Client: How can a nanobody cover a patch of greasy and aromatic strand residues while also satisfying the charged and polar loops around it? That is the problem at this site on the head decoration protein from Lactobacillaceae.

The target sequence is: MIETFGGTTQVLGNVMNKVAFPVQLNDAGITADANGKKIIPAGTPVGGAVDALQDETAVLGKVDDETAQGILEHDVDVTSGQGNGTLIVWGFVNELRIKDVTISDAVKTALKGRVTFIKRNPM

The starting nanobody is: QVKLEESGGGLVQAGGSLRLSCAASGRTFSIISMGWFRQTPGKERELVAAIWLSDGSTHYADSVKGRFTISRDNAKSTVYLQMNSLKPEDTAVYYCAALDIEEEKIYWGPGTQVTVSS

Predicted structure:
């Protein structure tokens, strides 16, 4: 694939410190908030029975165990039952930027060598 | 400050084997992980295999488990992808990638073509 013109690494799903891909998310385990919205927070580990990188039709959900395939880059609205997200599968994730999610040791072990969790204060 | 260069690609018949190499040069002491991605025209890059350089822990895509093996040299500056039982579906450009903990960035190689004929 030829790179698009300009500062376009995010268009290809790649940035300087992470590799990320489009992914579909279900609402399993997501409780509606006071406004009736179901939001999967950025930083949430997700996975499922089907490897999203091998099957574009895969629908992933929130996990907190060794089945994690990656980390959500942004909040995803799944109020309708499903939503579009961006899955970080390789690179760096700053834990200080994750406000609503705790990354379990099981998830960190599952993603070892792929996603590296760092702590860096905002500048 | 890190350069990655792949080698070992080429044309092979289905059922055959190839071994890809990726040499890292430059300021490589802060590379913590290396991996292989592959891409076919019109599709996203997919992760094939990754290795944590300090302890050798590995990860593989489901589509290659049992057929591909990632490994590293003793100096931890070169990684290999041994590809056995190759299928036409494995045809792709294979890219080496490295995670640099000090720069907090990914370095990419230029890629090497693997073509598996039926």
């Amino acid at each position: 694939m030829i790179e698009t013109f300009g500062g376009t690494t995010q268009v290809l799903g790649n940035v300087m410190n992470k590799v990320a891909f489009p992914v579909q998310l279900n609402d399993a385990g997501i409780t509606a908030d006071a406004n009736g919205k179901k939001i999967i927070p950025a930083g949430t580990p997700v996975g499922g029975a089907v490897d999203a990188l091998q099957d574009e039709t895969a629908v992933l959900g929130k996990v907190d165990d060794e089945t994690a395939q990656g980390i959500l880059e942004h909040d995803v609205d799944v109020t309708s039952g499903q939503g579009n997200g961006t899955l970080i599968v390789w690179g760096f994730v700053n834990e200080l930027r994750i406000k609503d999610v705790t990354i379990s040791d099981a998830v960190k072990t599952a993603l070892k060598g792929r996603v590296t969790f760092i702590k860096r204060n905002p500048m | 400050q890190v350069k990655l260069e792949e080698s070992g690609g080429g044309l092979v018949q289905a059922g055959g084997s190839l071994r890809l190499s990726c040499a890292a040069s430059g300021r490589t002491f802060s590379i913590i992980s290396m991996g292989w991605f592959r891409q076919t025209p019109g599709k996203e890059r997919e992760l094939v295999a990754a290795i944590w350089l300090s302890d050798g822990s590995t990860h593989y895509a489901d589509s290659v488990k049992g057929r591909f093996t990632i490994s590293r040299d003793n100096a931890k500056s070169t990684v290999y992808l041994q590809m056995n039982s190759l299928k036409p579906e494995d045809t792709a450009v294979y890219y080496c990638a490295a995670l640099d903990i000090e720069e907090e960035k990914i370095y990419w190689g230029p890629g090497t073509q693997v073509t598996v004929s039926s």

Consultant: The binder's framework and CDR3 cover the target's Val19, Trp90 and Phe92, while salt bridges reach its Lys112 and Arg120. Numbering runs sequentially along each chain, without an antibody scheme. All structures and binding effects here are computed, and none has been tested experimentally.

Client: What does the first candidate, Ile106Thr in CDR3, do?

Consultant: Predicted affinity is essentially unchanged, so Ile106 stays. Isoleucine lies against the target's Asn17, Lys18 and Trp90 and shares a backbone hydrogen bond with its Met16. Threonine keeps only Trp90 but hydrogen-bonds to it, apparently an even trade.

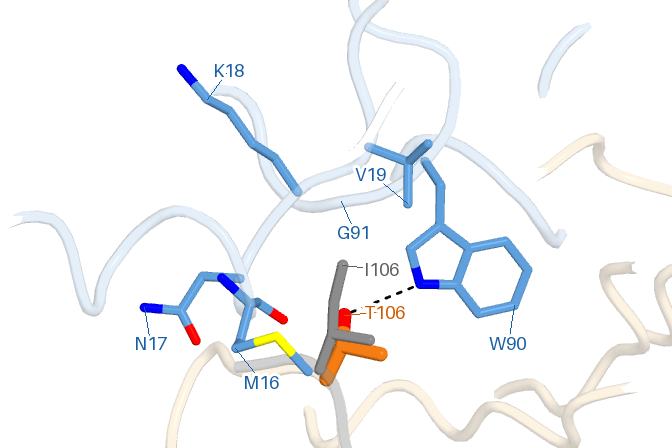
Ile106Thr near target Met16, Asn17 and Trp90, with the old side chain gray, the new one orange and target residues blue. These views use one predicted model apiece and draw its polar contacts as dashes; the description keeps to bonds found in a majority of the models.

Client: And Leu99Phe, in the same loop?

Consultant: Predicted affinity falls sharply. Leucine rests against the target's Trp90 and Phe92, whereas the phenylalanine variant cannot be placed reliably. A rigid ring may be too large for that space.

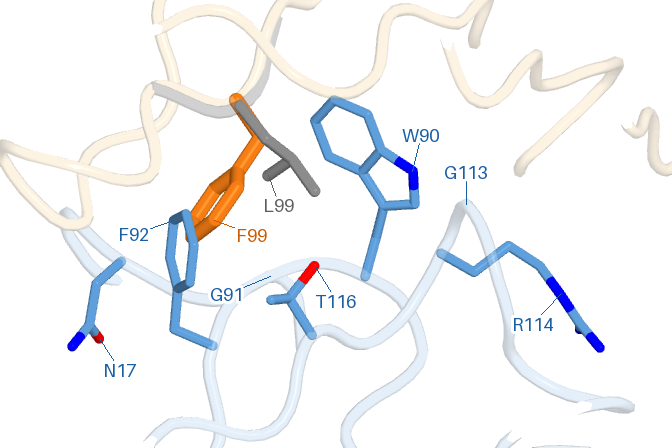
Leu99Phe laid onto the earlier design's pose, beside target Trp90 and Phe92.

Client: What about Ile32Thr in CDR1 with Ala97Phe in CDR3?

Consultant: This candidate is predicted to bind far more weakly. Ile32 originally touches target Thr116, and Ala97 target Trp90; afterward, no dependable binding arrangement emerges. Crowding at Trp90 is plausible, but the substitutions cannot be judged separately.

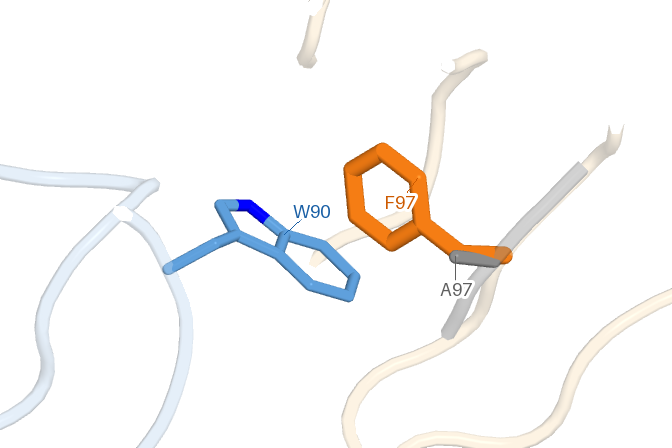
Ala97Phe laid onto the earlier design's pose, beside target Trp90.

Client: How does Trp52Arg in CDR2 fare?

Consultant: It is predicted to diminish binding. Tryptophan covers the target's Lys112 and Gly113, while arginine keeps only Lys112, a potentially repulsive neighbor. Binder Ser33 also stops packing against Gly113, although binder Ile32 gains contact with target Phe92.

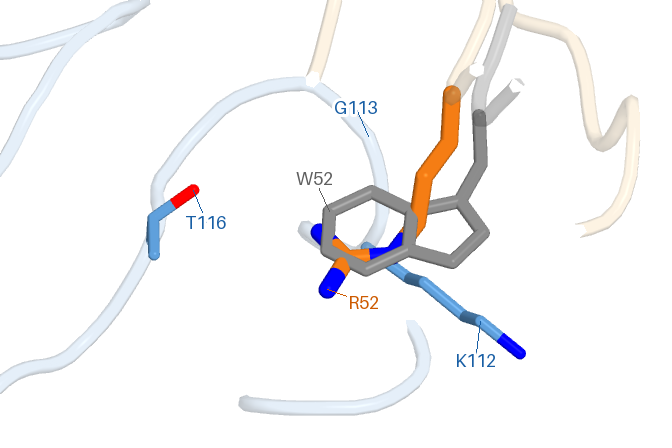
Trp52Arg beside target Lys112, Gly113 and Thr116.

Client: Suppose Ser33Ala in CDR1 accompanies Ala50Val in CDR2?

Consultant: Predicted affinity falls steeply. Ser33 hydrogen-bonds to the backbone of target Gly113, and Ala50 just grazes the target's Trp90, Gly113 and Arg114. The variant's placement is uncertain; the missing hydroxyl, the added bulk or both could be responsible.

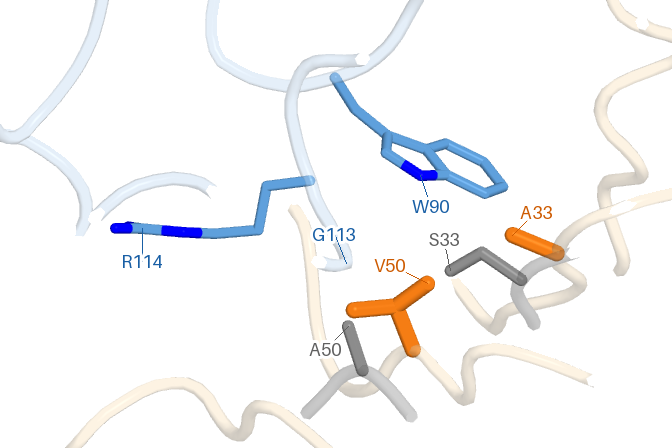
Ala50Val and Ser33Ala near target Trp90, Gly113 and Arg114.

Client: What happens with Ala97Val and Glu104Asp, both in CDR3?

Consultant: The pair is predicted to bind more weakly. Ala97 meets target Trp90, while Glu104 lies along the target's Phe92 and Ile118 and forms a salt bridge with its Arg120. The new contacts are unresolved, but aspartate may lack the reach, or valine the room.

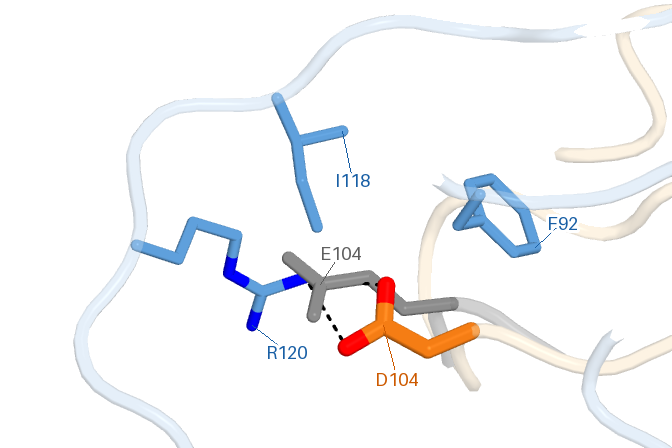
Glu104Asp beside target Phe92, Ile118 and Arg120.

Client: And Gly35Met in CDR1 with Lys105Gln in CDR3?

Consultant: Together they are predicted to diminish binding greatly. Gly35 only brushes target Trp90, and Lys105 leans on target Met16. No trustworthy complex emerges for the variant. Methionine may not fit where glycine does, though glutamine could also contribute.

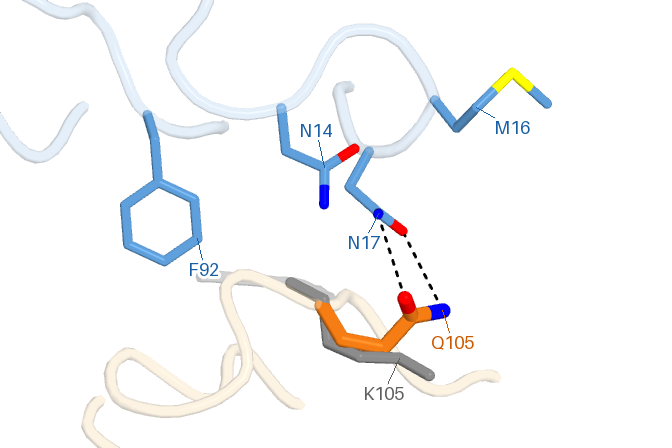
Lys105Gln near target Asn14, Met16, Asn17 and Phe92.

Client: What does Lys105Phe do by itself?

Consultant: Predicted affinity falls a long way. Lysine's flexible chain contacts target Met16, but with phenylalanine the binder has no clear position. Perhaps this spot accommodates a stiff ring poorly.

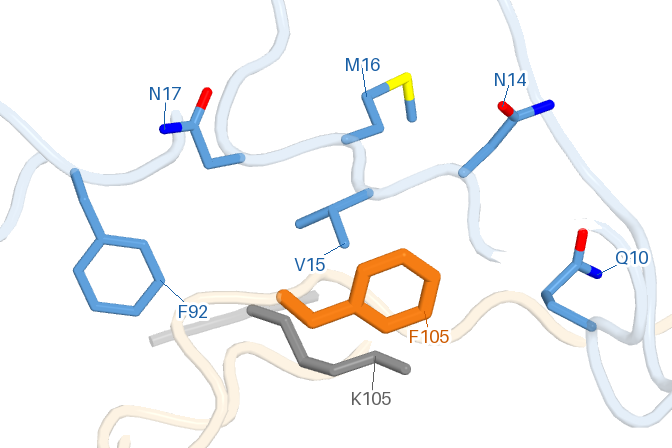
Lys105Phe near target Val15, Met16, Asn17 and Phe92.

Client: How about Ile101Leu with Ile106Trp, both in CDR3?

Consultant: This candidate is predicted to bind much more weakly. Ile101 originally meets target Phe92, and Ile106 sits among the target's Asn17, Lys18 and Trp90. Tryptophan's bulk is a reasonable suspect, but the modelled complex is unreliable and leucine's different branching may matter too.

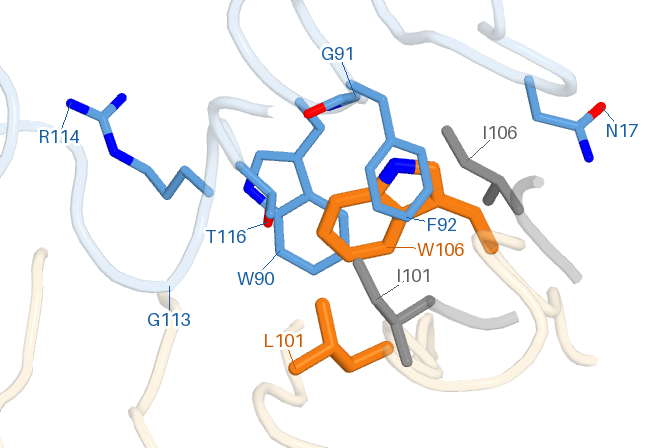
Ile106Trp and Ile101Leu near target Asn17, Trp90 and Phe92.

Client: And Ala98Pro, also in CDR3?

Consultant: Predicted affinity falls heavily, leaving the starting sequence as the best design so far. Ala98 has no consistent target contact and the variant has no settled placement, so contacts do not explain this. Proline may distort the backbone supporting its neighbors.

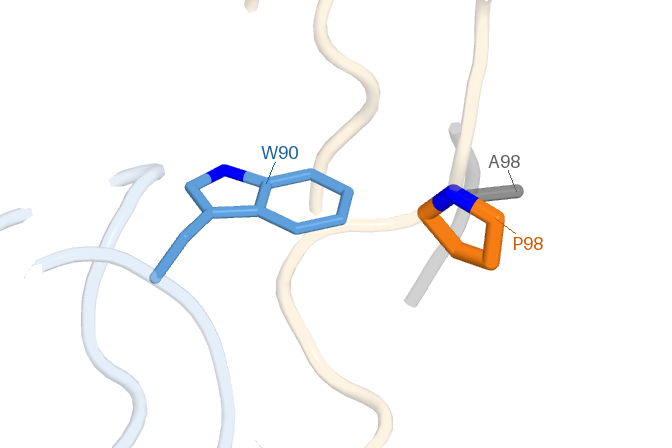
Ala98Pro laid onto the earlier design's pose, near target Trp90.

Client: What comes of Ile106Ser?

Consultant: Predicted affinity rises, making this the best design so far. Serine keeps contact with target Asn17 and hydrogen-bonds to target Trp90, giving up isoleucine's other packing and its backbone bond to target Met16. Threonine also bonds to Trp90 without a gain, so that bond alone is no explanation; serine's smaller, unbranched shape may help.

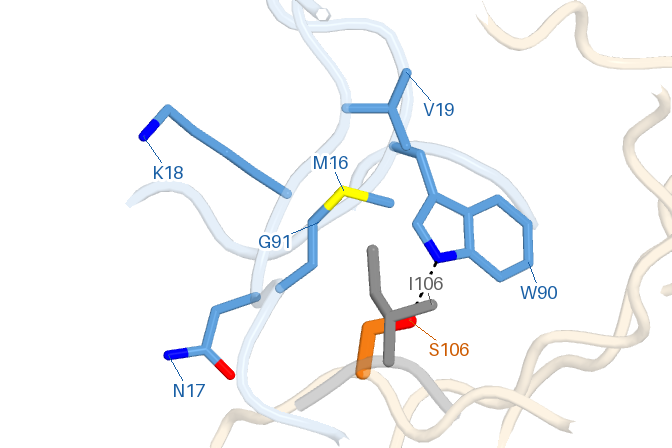
Ile106Ser near target Met16, Asn17 and Trp90.

Client: With Ser106 carried forward, what does His59Trp in CDR2 do?

Consultant: It is predicted to boost binding, and it is kept. Histidine touches target Arg114; tryptophan retains that contact and also reaches target Leu53. Its broader ring probably buries more nonpolar surface.

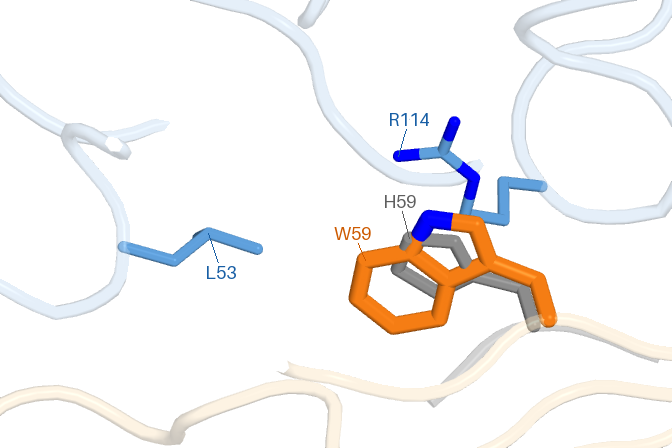
His59Trp beside target Leu53 and Arg114.

Client: What about Lys105Leu on that background?

Consultant: Predicted affinity holds about level, so the substitution is not adopted. Here lysine only skims the target's Asn17 and Phe92, while leucine settles against its Val15 and Asn17. The closer packing brings no clear advantage.

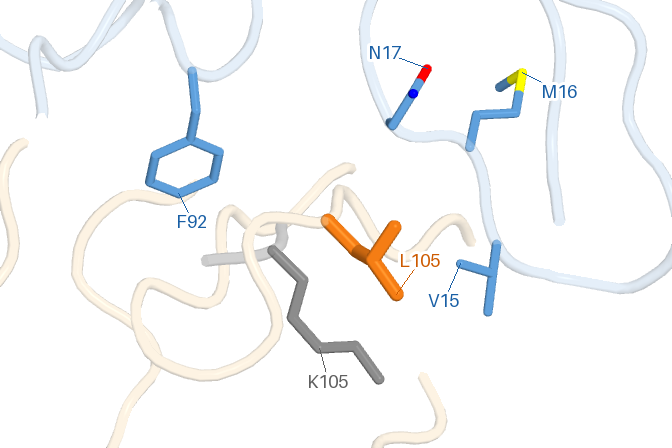
Lys105Leu near target Val15, Met16, Asn17 and Phe92.

Client: And Ile32Asn together with Lys105Leu?

Consultant: This candidate is predicted to bind more tightly, and both substitutions enter the best design so far. Asn32 exchanges isoleucine's packing against target Phe92 and Thr116 for a hydrogen bond to Thr116. Leu105 again meets target Val15 and Asn17.

Elsewhere, binder Trp52 gains target Thr116, and binder Ile101 gains target Ile118 and a backbone hydrogen bond to target Arg120, although binder Trp59 loses target Leu53. Since leucine alone changes little, asparagine appears to make the difference, either independently or in partnership with it.

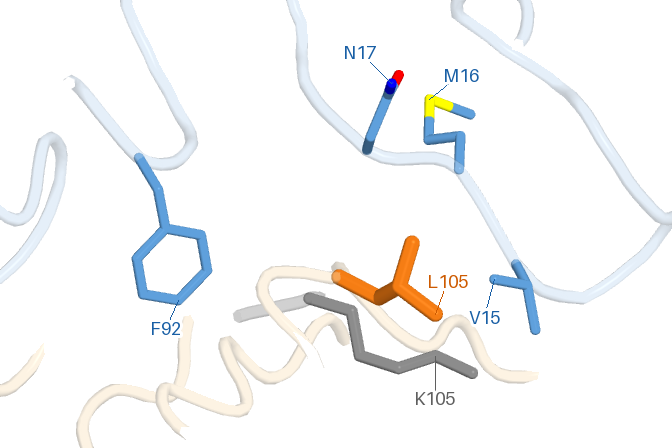
Lys105Leu beside target Val15, Met16, Asn17 and Phe92.

Client: How do Ser33Thr and Ala97Val fare together?

Consultant: Predicted affinity falls drastically, and neither is kept. Thr33 touches the target's Gly113 and Trp90 but lacks serine's hydrogen bond to the Gly113 backbone. Val97 still meets Trp90. Binder Trp52 loses target Gly113 and Thr116, and binder Ile101 loses target Ile118, suggesting that the added branches wedge the surfaces apart.

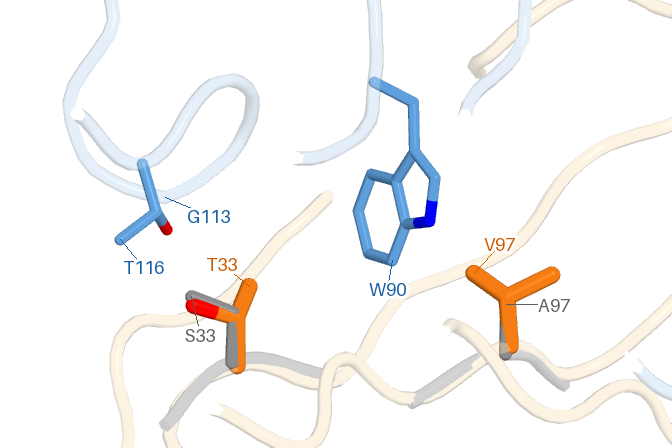
Ser33Thr and Ala97Val near target Trp90, Gly113 and Thr116.

Client: What about Asp55Asn in CDR2 with Tyr107Lys in CDR3?

Consultant: They are predicted to diminish binding severely. Asp55 forms a salt bridge with target Lys112, and Tyr107 rests on target Val15. The variant cannot be positioned with confidence. Losing the negative charge, replacing the ring with a charged chain, or both could account for it.

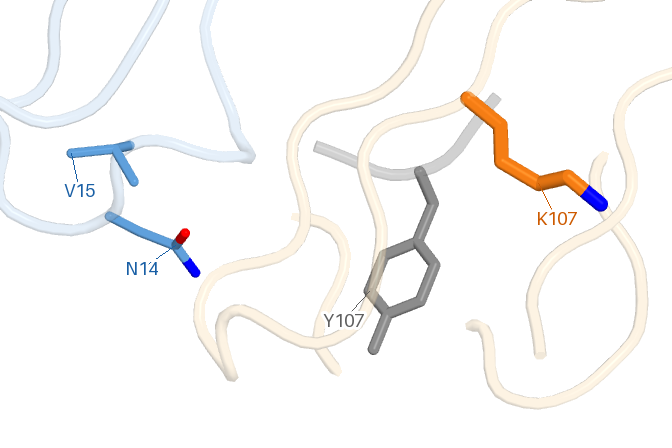
Tyr107Lys beside target Asn14 and Val15.

Client: Which design is best overall?

Consultant: The one carrying Ile32Asn, His59Trp, Lys105Leu and Ile106Ser. It is predicted to bind far more tightly than the start, with a confidently modelled interface in which Ser106 also makes the backbone bond to target Met16.

Its sequence is: QVKLEESGGGLVQAGGSLRLSCAASGRTFSINSMGWFRQTPGKERELVAAIWLSDGSTWYADSVKGRFTISRDNAKSTVYLQMNSLKPEDTAVYYCAALDIEEELSYWGPGTQVTVSS

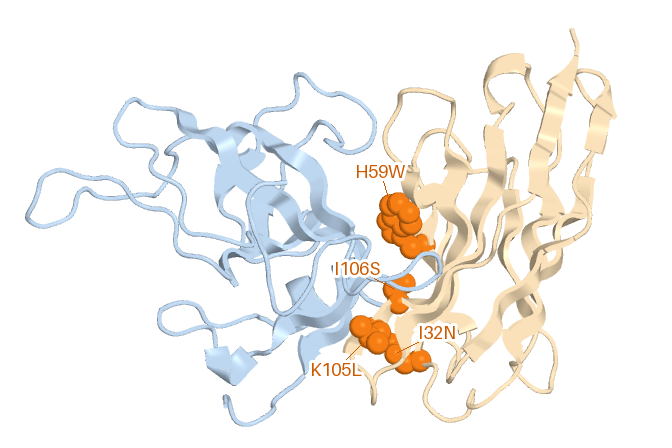
The whole final complex, with the target pale blue, the binder pale orange and side chains that differ from the start as orange spheres.

Client: So what does this target want from a binder?

Consultant: The predictions favor closely fitted nonpolar cover over the target's Val19, Trp90 and Phe92, supplied by the binder's Phe37, Ala97, Leu99 and Ile101. They also favor broad aromatic rings at binder positions 52 and 59, against the target loop from Lys112 to Arg114.

Small polar side chains supply hydrogen bonds: binder Asn32 to target Thr116, binder Ser33 to target Gly113, and binder Ser106 to target Trp90. The favored design also keeps its acidic Asp55 and Glu104 opposite the target's Lys112 and Arg120.

In the binder, the predictions argue against phenylalanine at 99 or 105, proline at 98 and arginine at 52. They also discourage enlarging positions 33, 35, 50 and 97 or placing tryptophan at 106, though that evidence comes only from paired substitutions. Around target Trp90, they favor keeping small side chains small.